The starting design was a 93-residue minibinder set against an aminoglycoside N(3)-acetyltransferase from Chloroflexota. All structures and binding outcomes here were estimated computationally, and none was measured.

Target: MTVALKDIRQAIALLELSGMPVCIHSSLRSFGLVERGAETIVEGFLAEGCTVLVPTFSDAAFAIAPPDLPQMRPARNGIHYERLTERFYMGGNQTYTTDSREINLTMGLIPQYIVEHPQRIRGNHPLNSFAALGPLARTLIEGQDALDVYAPLHTLTLMHGSVVLMGVGLERMTFLHYAEQVAGRELFRRWAHGPDHRPMLVTVGSCSEGFGRLAPILSPSRQKLMVGQSSWQVFAAGEALQAASQAIQEQPDITHCADPECIRCNDAIKGGPLLVV

Starting binder: MKTPEEKYREAKQIVKEYLHLNGISIYHTSDHAPQIAEAIKEQGEFLASQQGSDEEQELILEATEELLENYKDFVEFTDRGGDDDEFRPRRRR

Structure prediction before any mutation:
């Protein structure tokens, strides 16, 4: 069955999301066939008065090597840092602006559609921006900057918004990185060119591969709905934040991925990146 | 001093971090699947070509192949509507 605009609007109404700001993580492929693809999904939310917020990460285009000061490395990834030198970074000559259109392939088709939309607002974070469309777009985005990467998710929460996973799991739920921050974890560090082509420090999240382990914590309050072949999971931001941040505080290793040697997970569960001494 | 298993796990971590630096989070979405699979292969092969020893090069290539196989399995899992269950990547070692 082909998913049409009316199917998206009916789903939003059934889930009681009309008029709300929502953060979306998606696989457009998960729906099966969708009339006009990503446009139908996004326009369905807009037609119901929603504001759509998505991560629009672009570190592939803009990340640069850390400065030649070891104590400023992005994480305690010493061996990997020494082996991934300047030539492995794509961001050599590029400077990000909020008008930039570059976006990582792994963000998917819906975020790509939004970045290319003429009315979108995109955050001022060169590696981990968010973008938004809708009545609250500027409000959600305006607080994001290089050192406050999850400001849009904080605002989403204050405005009683929701997170919608469309055919993807908790591993894609960037909101859980915000929950890590609220639980007291320090953000990780990366670099991009600033306006004068000097290295500029930015903050980013850790590894998300272990977030599926939060499923028992988050499932009691989630809503589920099939839209076409896509399984939607819907979380109220305030409830998800409280449950996830408390779980992380009480059991720090709950976010650890399946690789016991994952440097980012090992640093994160100890409170964040460790400085080289 | 490192066991063969420890060397392989380090190689896999290095490939994963390199892919991440290039904007590839393997289990993020099945959108753009052919392009992502091609990128994993190409970037892993480039990373391998930059290693100083045959042993390191071979470890990187093997780790890359494991990650590529797991990405292809992830896409197939997603096509079956398997998002309610956690995807479980396979390990070679």
């Amino acid at each position: 069955m082909t998913v049409a605009l009316k199917d998206i609007r009916q789903a939003i109404a059934l889930l009681e999301l009309s008029g709300m700001p929502v953060c979306i993580h998606s696989s457009l492929r998960s729906f099966g066939l969708v009339e006009r693809g990503a446009e139908t999904i996004v326009e369905g939310f807009l037609a119901e008065g929603c504001t759509v917020l998505v991560p629009t990460f672009s570190d592939a285009a803009f990340a640069i090597a850390p400065p030649d000061l070891p104590q400023m490395r992005p994480a305690r990834n010493g061996i990997h840092y020494e082996r991934l030198t300047e030539r492995f970074y794509m961001g050599g000559n590029q400077t990000y602006t909020t008008d930039s259109r570059e976006i990582n392939l792994t963000m998917g088709l819906i975020p790509q559609y939004i970045v290319e939309h003429p009315q979108r607002i995109r955050g001022n974070h060169p590696l981990n921006s968010f973008a938004a469309l809708g009545p609250l777009a500027r409000t959600l985005i305006e607080g994001q900057d290089a050192l406050d990467v999850y400001a849009p998710l904080h605002t989403l929460t204050l405005m009683h918004g929701s997170v919608v996973l469309m055919g993807v799991g908790l591993e894609r739920m960037t909101f859980l990185h915000y929950a890590e921050q609220v639980a007291g974890r320090e953000l990780f560090r990366r670099w991009a060119h600033g306006p004068d082509h000097r290295p500029m420090l930015v903050t980013v999240g850790s590894c998300s591969e272990g977030f599926g382990r939060l499923a028992p914590i988050l499932s009691p309050s989630r809503q589920k709905l099939m839209v076409g072949q896509s399984s939607w999971q819907v979380f109220a931001a305030g409830e998800a934040l409280q449950a996830a941040s408390q779980a992380i505080q009480e059991q720090p290793d709950i976010t650890h991925c399946a690789d016991p040697e994952c440097i980012r997970c090992n640093d994160a569960i100890k409170g964040g990146p460790l400085l080289v001494v | 001093m490192k066991t063969p298993e420890e060397k392989y796990r380090e190689a896999k971590q290095i490939v994963k971090e390199y892919l991440h630096l290039n904007g590839i989070s393997i289990y993020h979405t099945s959108d753009h699947a052919p392009q992502i699979a091609e990128a994993i292969k190409e970037q892993g092969e480039f990373l391998a070509s930059q290693q100083g020893s045959d042993e390191e090069q071979e470890l990187i290539l093997e780790a890359t192949e494991e990650l590529l196989e797991n990405y292809k399995d992830f896409v197939e899992f997603t096509d079956r509507g398997g998002d309610d269950d956690e995807f479980r990547p396979r390990r070679r070692r």

The binder's first helix lay along the target's His80, Leu84, Phe88 and Arg264. The following loop reached the target's Ser26 to Arg29 and Leu105 to Leu109 stretches. Helix 2 rested on the target's Phe88 and Leu105, while helix 3 formed salt bridges with its Arg29 and Arg83. Each mutant was built on the baseline, the best design so far, and compared with it.

## Mutant 1: G23Y

G23Y replaced a loop glycine whose backbone hydrogen-bonded to the target's Thr106. This mutant was predicted to underperform the baseline by a wide margin and was dropped. It could not be placed reliably on the target. The loop may need glycine's flexibility or lack room for a ring.

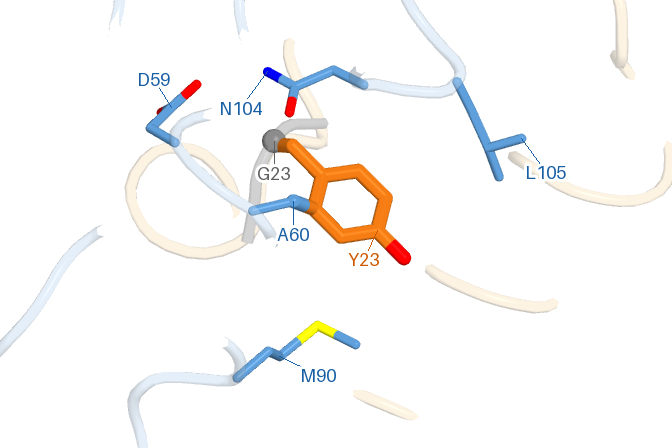
G23Y near the target's Met90, Asn104 and Leu105, with the old residue gray, the new side chain orange and target residues blue. In every panel, a dashed line is a polar contact in that particular model; only those that persist from model to model count as bonds in the text.

## Mutant 2: H32N

H32N changed a loop histidine that touched the target's Leu105, Gly108 and Leu109 and hydrogen-bonded to Gln112. Incorporating it boosted predicted affinity, and it joined the baseline. Asn32 kept the Gln112 bond and added one to the Leu105 backbone, which the smaller amide probably suited better. Elsewhere, binder Gln35 met target Leu105, and binder Asp85 met target Gly169.

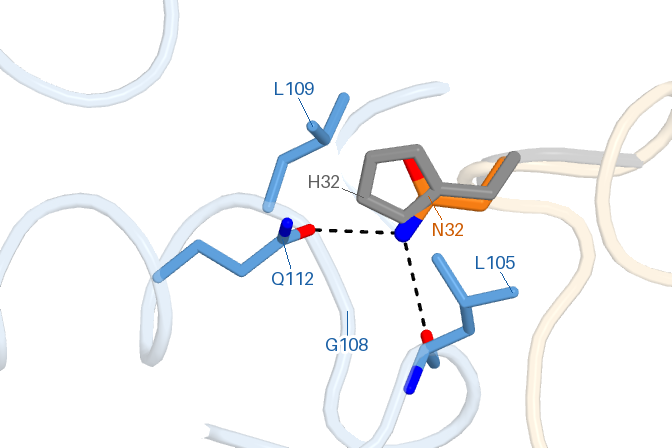
H32N beside the target's Leu105, Gly108, Leu109 and Gln112.

## Mutant 3: K12R, E17D, D54E

K12R and E17D lay in helix 1, and D54E in helix 3. Of the old residues, only Glu17 steadily engaged the target, through a salt bridge with Arg264. According to the prediction, the swaps made the binder better at holding the target, and all three were carried forward.

Asp17 rested against the target's His80 and hydrogen-bonded to it, while Arg12 and Glu54 made no lasting contact. The shorter acid may have fitted better there, but no swap was tested alone.

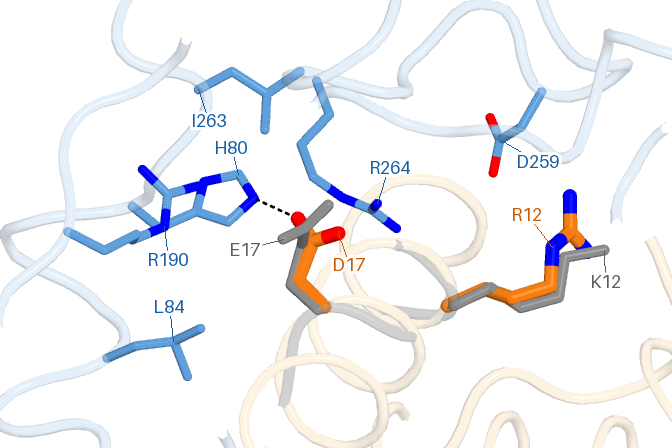
E17D and K12R with the target's His80, Asp259 and Arg264.

## Mutant 4: D31E

D31E lengthened a loop aspartate that nestled against the target's Ser27 and Gly108 and hydrogen-bonded to the backbones of Leu28, Arg29 and Leu109. The sequence containing it was modelled to bind far more loosely, so Asp31 stayed.

Glu31 kept those backbone bonds, and binder Asp84 gained a salt bridge with target Arg172. However, binder His28 lost the target's Glu171 and Ser208, and binder Ser30 lost its bond to target Ser27. The extra methylene probably displaced the surrounding loop.

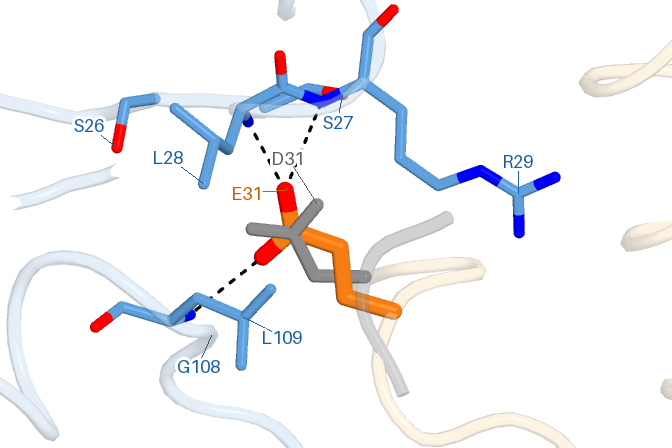
D31E among the target's Ser27, Leu28, Arg29 and Leu109.

## Mutant 5: R12Y, D31N, R91K

D31N turned the same aspartate into an amide. It came with R12Y, at a position without steady contact, and R91K, where a loop arginine grazed the target's Ala258 and Asp259. The computed change in binding was a large decrease, and the baseline stood.

No dependable bound arrangement emerged. Backbone NH groups generally favor a carboxylate over a neutral amide, making D31N a plausible cause, though the other swaps may have contributed.

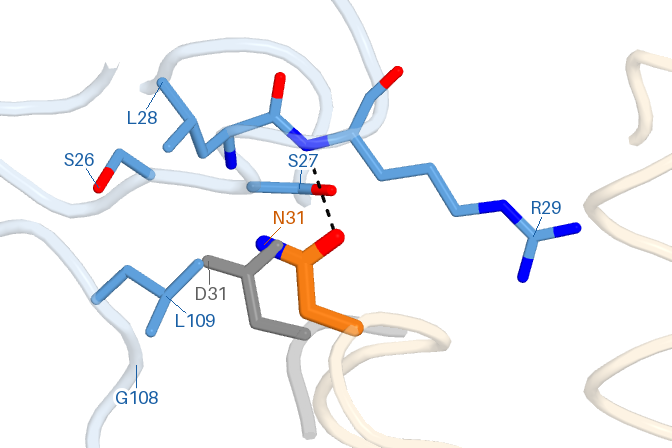
D31N with the target's Leu28, Arg29, Gly108 and Leu109.

## Mutant 6: D31T, E56Q

D31T put a short, branched residue in place of the backbone-binding aspartate, and E56Q neutralized a helix 3 glutamate that only brushed the target's Arg83. Predicted binding deteriorated sharply versus the baseline, and neither swap was kept. The binder's placement was again uncertain. Loss of the Asp31 carboxylate seemed the likelier reason, although it was not isolated.

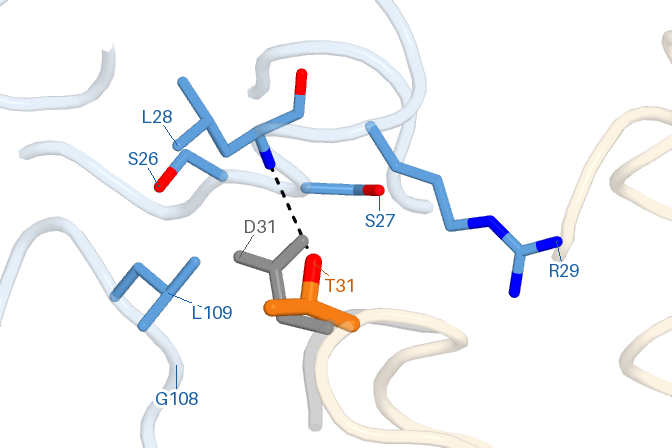
D31T near the target's Ser27, Leu28, Arg29 and Leu109.

## Mutant 7: D31H

D31H alone placed an imidazole where the aspartate had gripped the target's backbone. The binder carrying it fell far short of the baseline in predicted binding and was set aside.

His31 still touched the target's Leu28, Arg29 and Leu109 but hydrogen-bonded to none of them. New bonds from binder His28 and Ser30 apparently did not compensate. Together with D31E, this suggested that the site needed both aspartate's charge and its length.

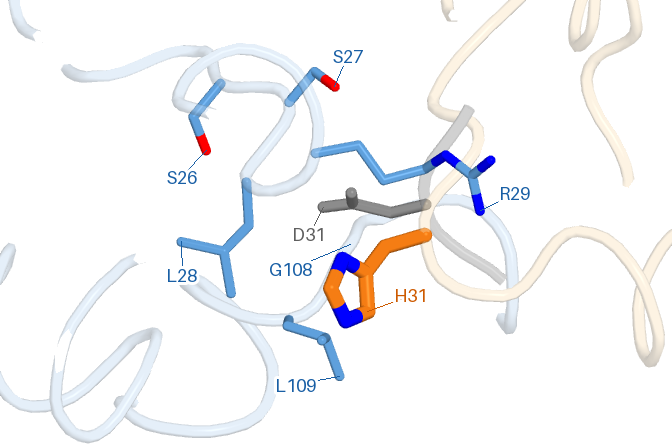
D31H against the target's Leu28, Arg29 and Leu109.

## Mutant 8: Q13M

Q13M replaced a helix 1 glutamine in glancing contact with the target's His80, Asp259 and Glu261 to Ile263. Incorporating it left predicted affinity about the same, and Gln13 was retained. Met13 settled against His80 and Glu261, but a greasy side chain presumably gained little from such polar partners.

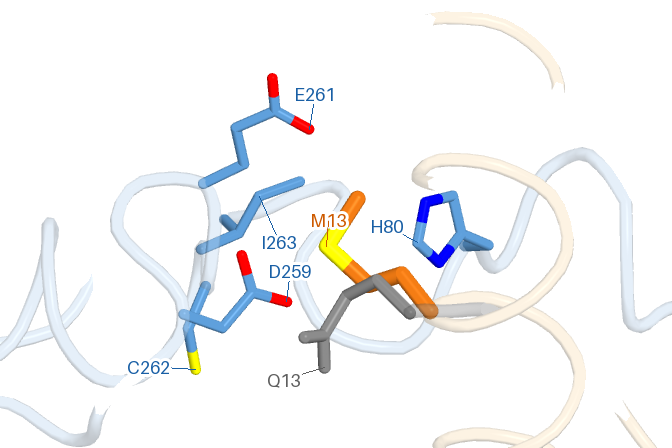
Q13M beside the target's His80, Asp259 and Glu261.

## Mutant 9: A33I, D84P

A33I enlarged a helix 2 alanine that scarcely reached the target's Arg29, and D84P replaced a loop aspartate lying on the target's Val168. By the prediction, the pair made the binder better at holding the target, and both entered the baseline.

Ile33 leaned on Arg29, and Pro84 covered Val168 and Gly169. In helix 1, Arg9 reached target Glu261, while Arg12 formed a salt bridge and Gln13 a hydrogen bond with target Asp259. Fuller packing and a stiffer loop could each have helped, but their shares were not separated.

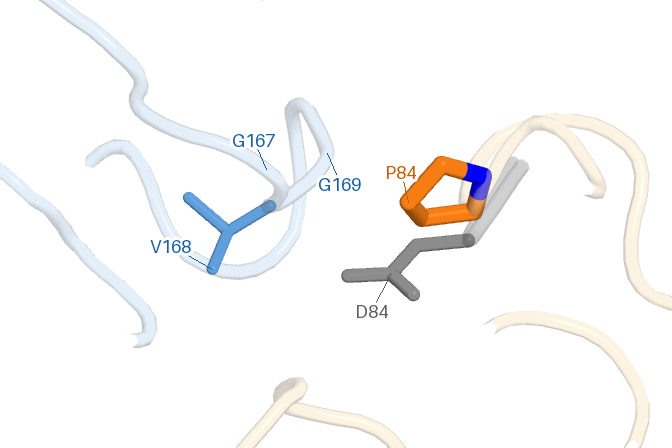
D84P next to the target's Gly167, Val168 and Gly169.

## Mutant 10: I14K, F46W

I14K replaced a helix 1 isoleucine resting on the target's His80 and Arg83. F46W enlarged a helix 2 ring that met the target's Phe88. This sequence was predicted to bind more loosely and was not kept.

Trp46 still met Phe88, but Lys14 shifted to the target's Leu84, and binder Arg12 and Gln13 let go of target Asp259. A positive charge near Arg83, or the bulkier ring, may have nudged helix 1 aside.

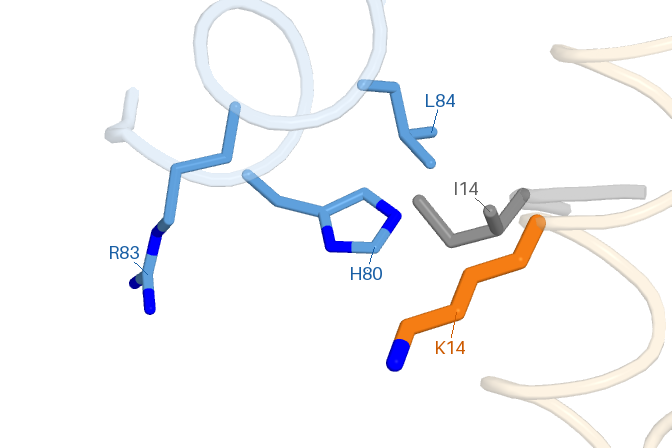
I14K with the target's His80, Arg83 and Leu84.

## Mutant 11: Y18F, I24Q

Y18F removed the hydroxyl from a helix 1 tyrosine lying on the target's Leu84 and Phe88. I24Q replaced a loop isoleucine set against the target's Leu105 and Thr106. The computed change in binding was a decrease, and both were discarded.

Phe18 touched target Phe88 and Met90, Gln24 only skimmed Thr106, and binder Gln13 lost target Asp259 and Glu261. Poorer hydrophobic packing at position 24 was a reasonable explanation, though Y18F could also have mattered.

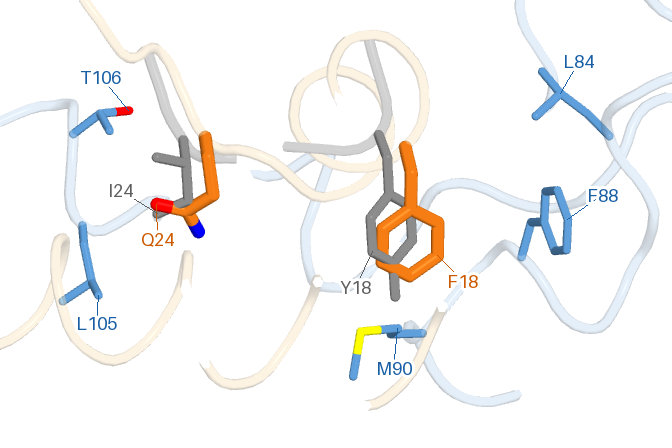
Y18F and I24Q with the target's Leu84, Phe88, Met90, Leu105 and Thr106.

## Mutant 12: R12K, T29A, F46K

R12K altered the salt-bridge partner of the target's Asp259, T29A removed a loop hydroxyl bonded to the target's Gly167 backbone, and F46K replaced the ring on the target's Phe88. Modelled binding deteriorated versus the baseline, which was retained.

Lys12 and Ala29 had no stable contacts, and Lys46 merely grazed target Met90. Each position gave up an interaction, so any of them could have contributed.

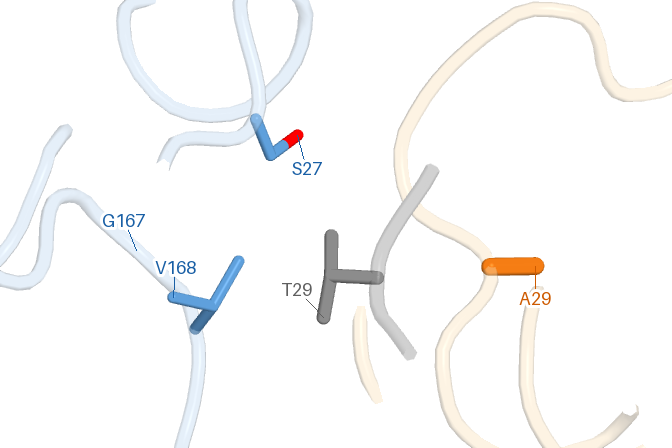
T29A near the target's Ser27, Gly167 and Val168.

## Mutant 13: Q50E

Q50E put a charge in place of a helix 2 glutamine that touched the target's Phe88. This mutant roughly matched the baseline in predicted binding and was not adopted. Glu50 kept that contact and added a salt bridge with target Arg87, while binder Gln13 lost target Asp259. The gain and loss may have cancelled.

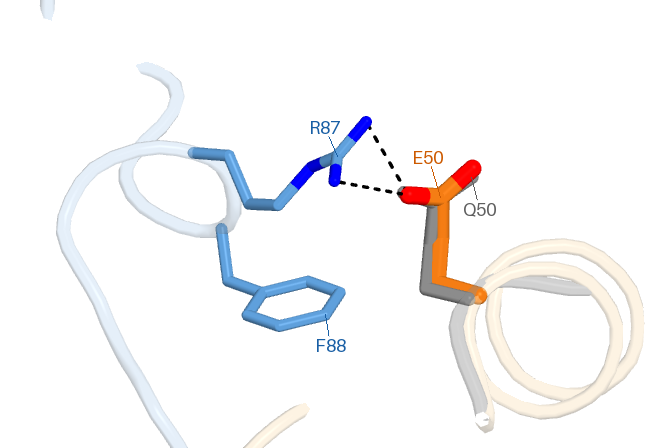
Q50E beside the target's Arg87 and Phe88.

## Mutant 14: H20Q

H20Q replaced a helix 1 histidine that lay against the target's Arg264 and hydrogen-bonded to it. Incorporating it made little difference to expected affinity, so His20 stayed. Gln20 kept the packing without the bond, and binder Gln13 again lost target Asp259, suggesting that neither hydrogen bond was essential.

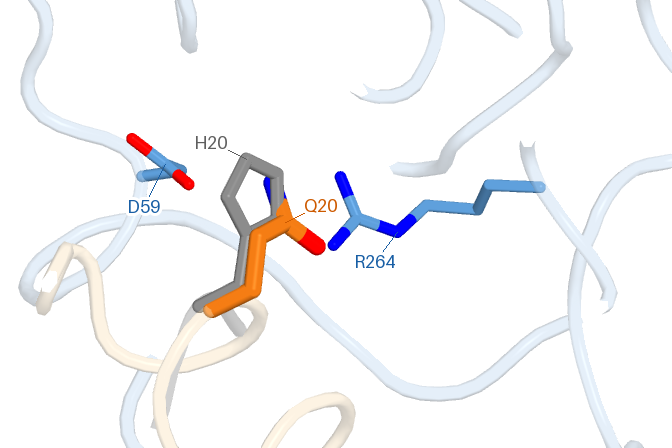
H20Q with the target's Asp59 and Arg264.

## The best design

Mutant 9 ranked best, carrying K12R, E17D, H32N, A33I, D54E and D84P. It was predicted to bind far better than the start, with a confidently modelled interface.

Final binder: MKTPEEKYREARQIVKDYLHLNGISIYHTSDNIPQIAEAIKEQGEFLASQQGSEEEQELILEATEELLENYKDFVEFTDRGGDPDEFRPRRRR

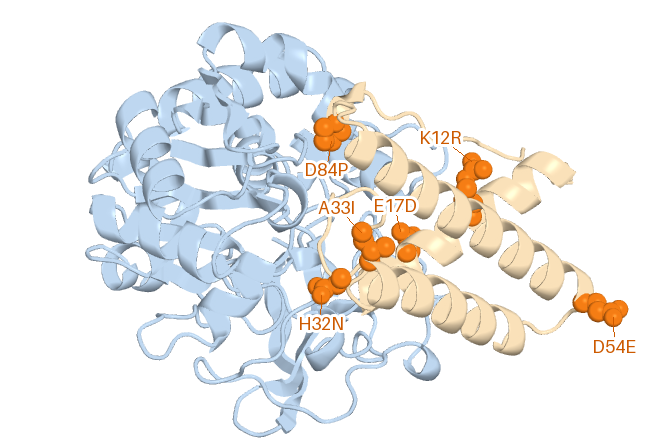
The whole final complex, with the target pale blue, the binder pale orange and side chains that differ from the start as orange spheres.

## What this target wanted

The predictions most clearly favored aspartate at binder position 31, bonded to the backbones of the target's Leu28, Arg29 and Leu109. In the same loop, they favored glycine at 23 and a small amide at 32.

Evidence from combined swaps was less direct. It supported hydrophobic side chains at binder positions 14, 24 and 33, phenylalanine at 46 against target Phe88, and proline at 84. It also supported a short acid at 17 beside target His80 and arginine at 12 facing target Asp259. Binder positions 13, 20 and 50 each tolerated the one alternative tried.

The predictions argued against lengthening or neutralizing Asp31, adding bulk at Gly23 and, more tentatively, putting polar or charged residues into the binder's hydrophobic contacts at 14, 24 and 46.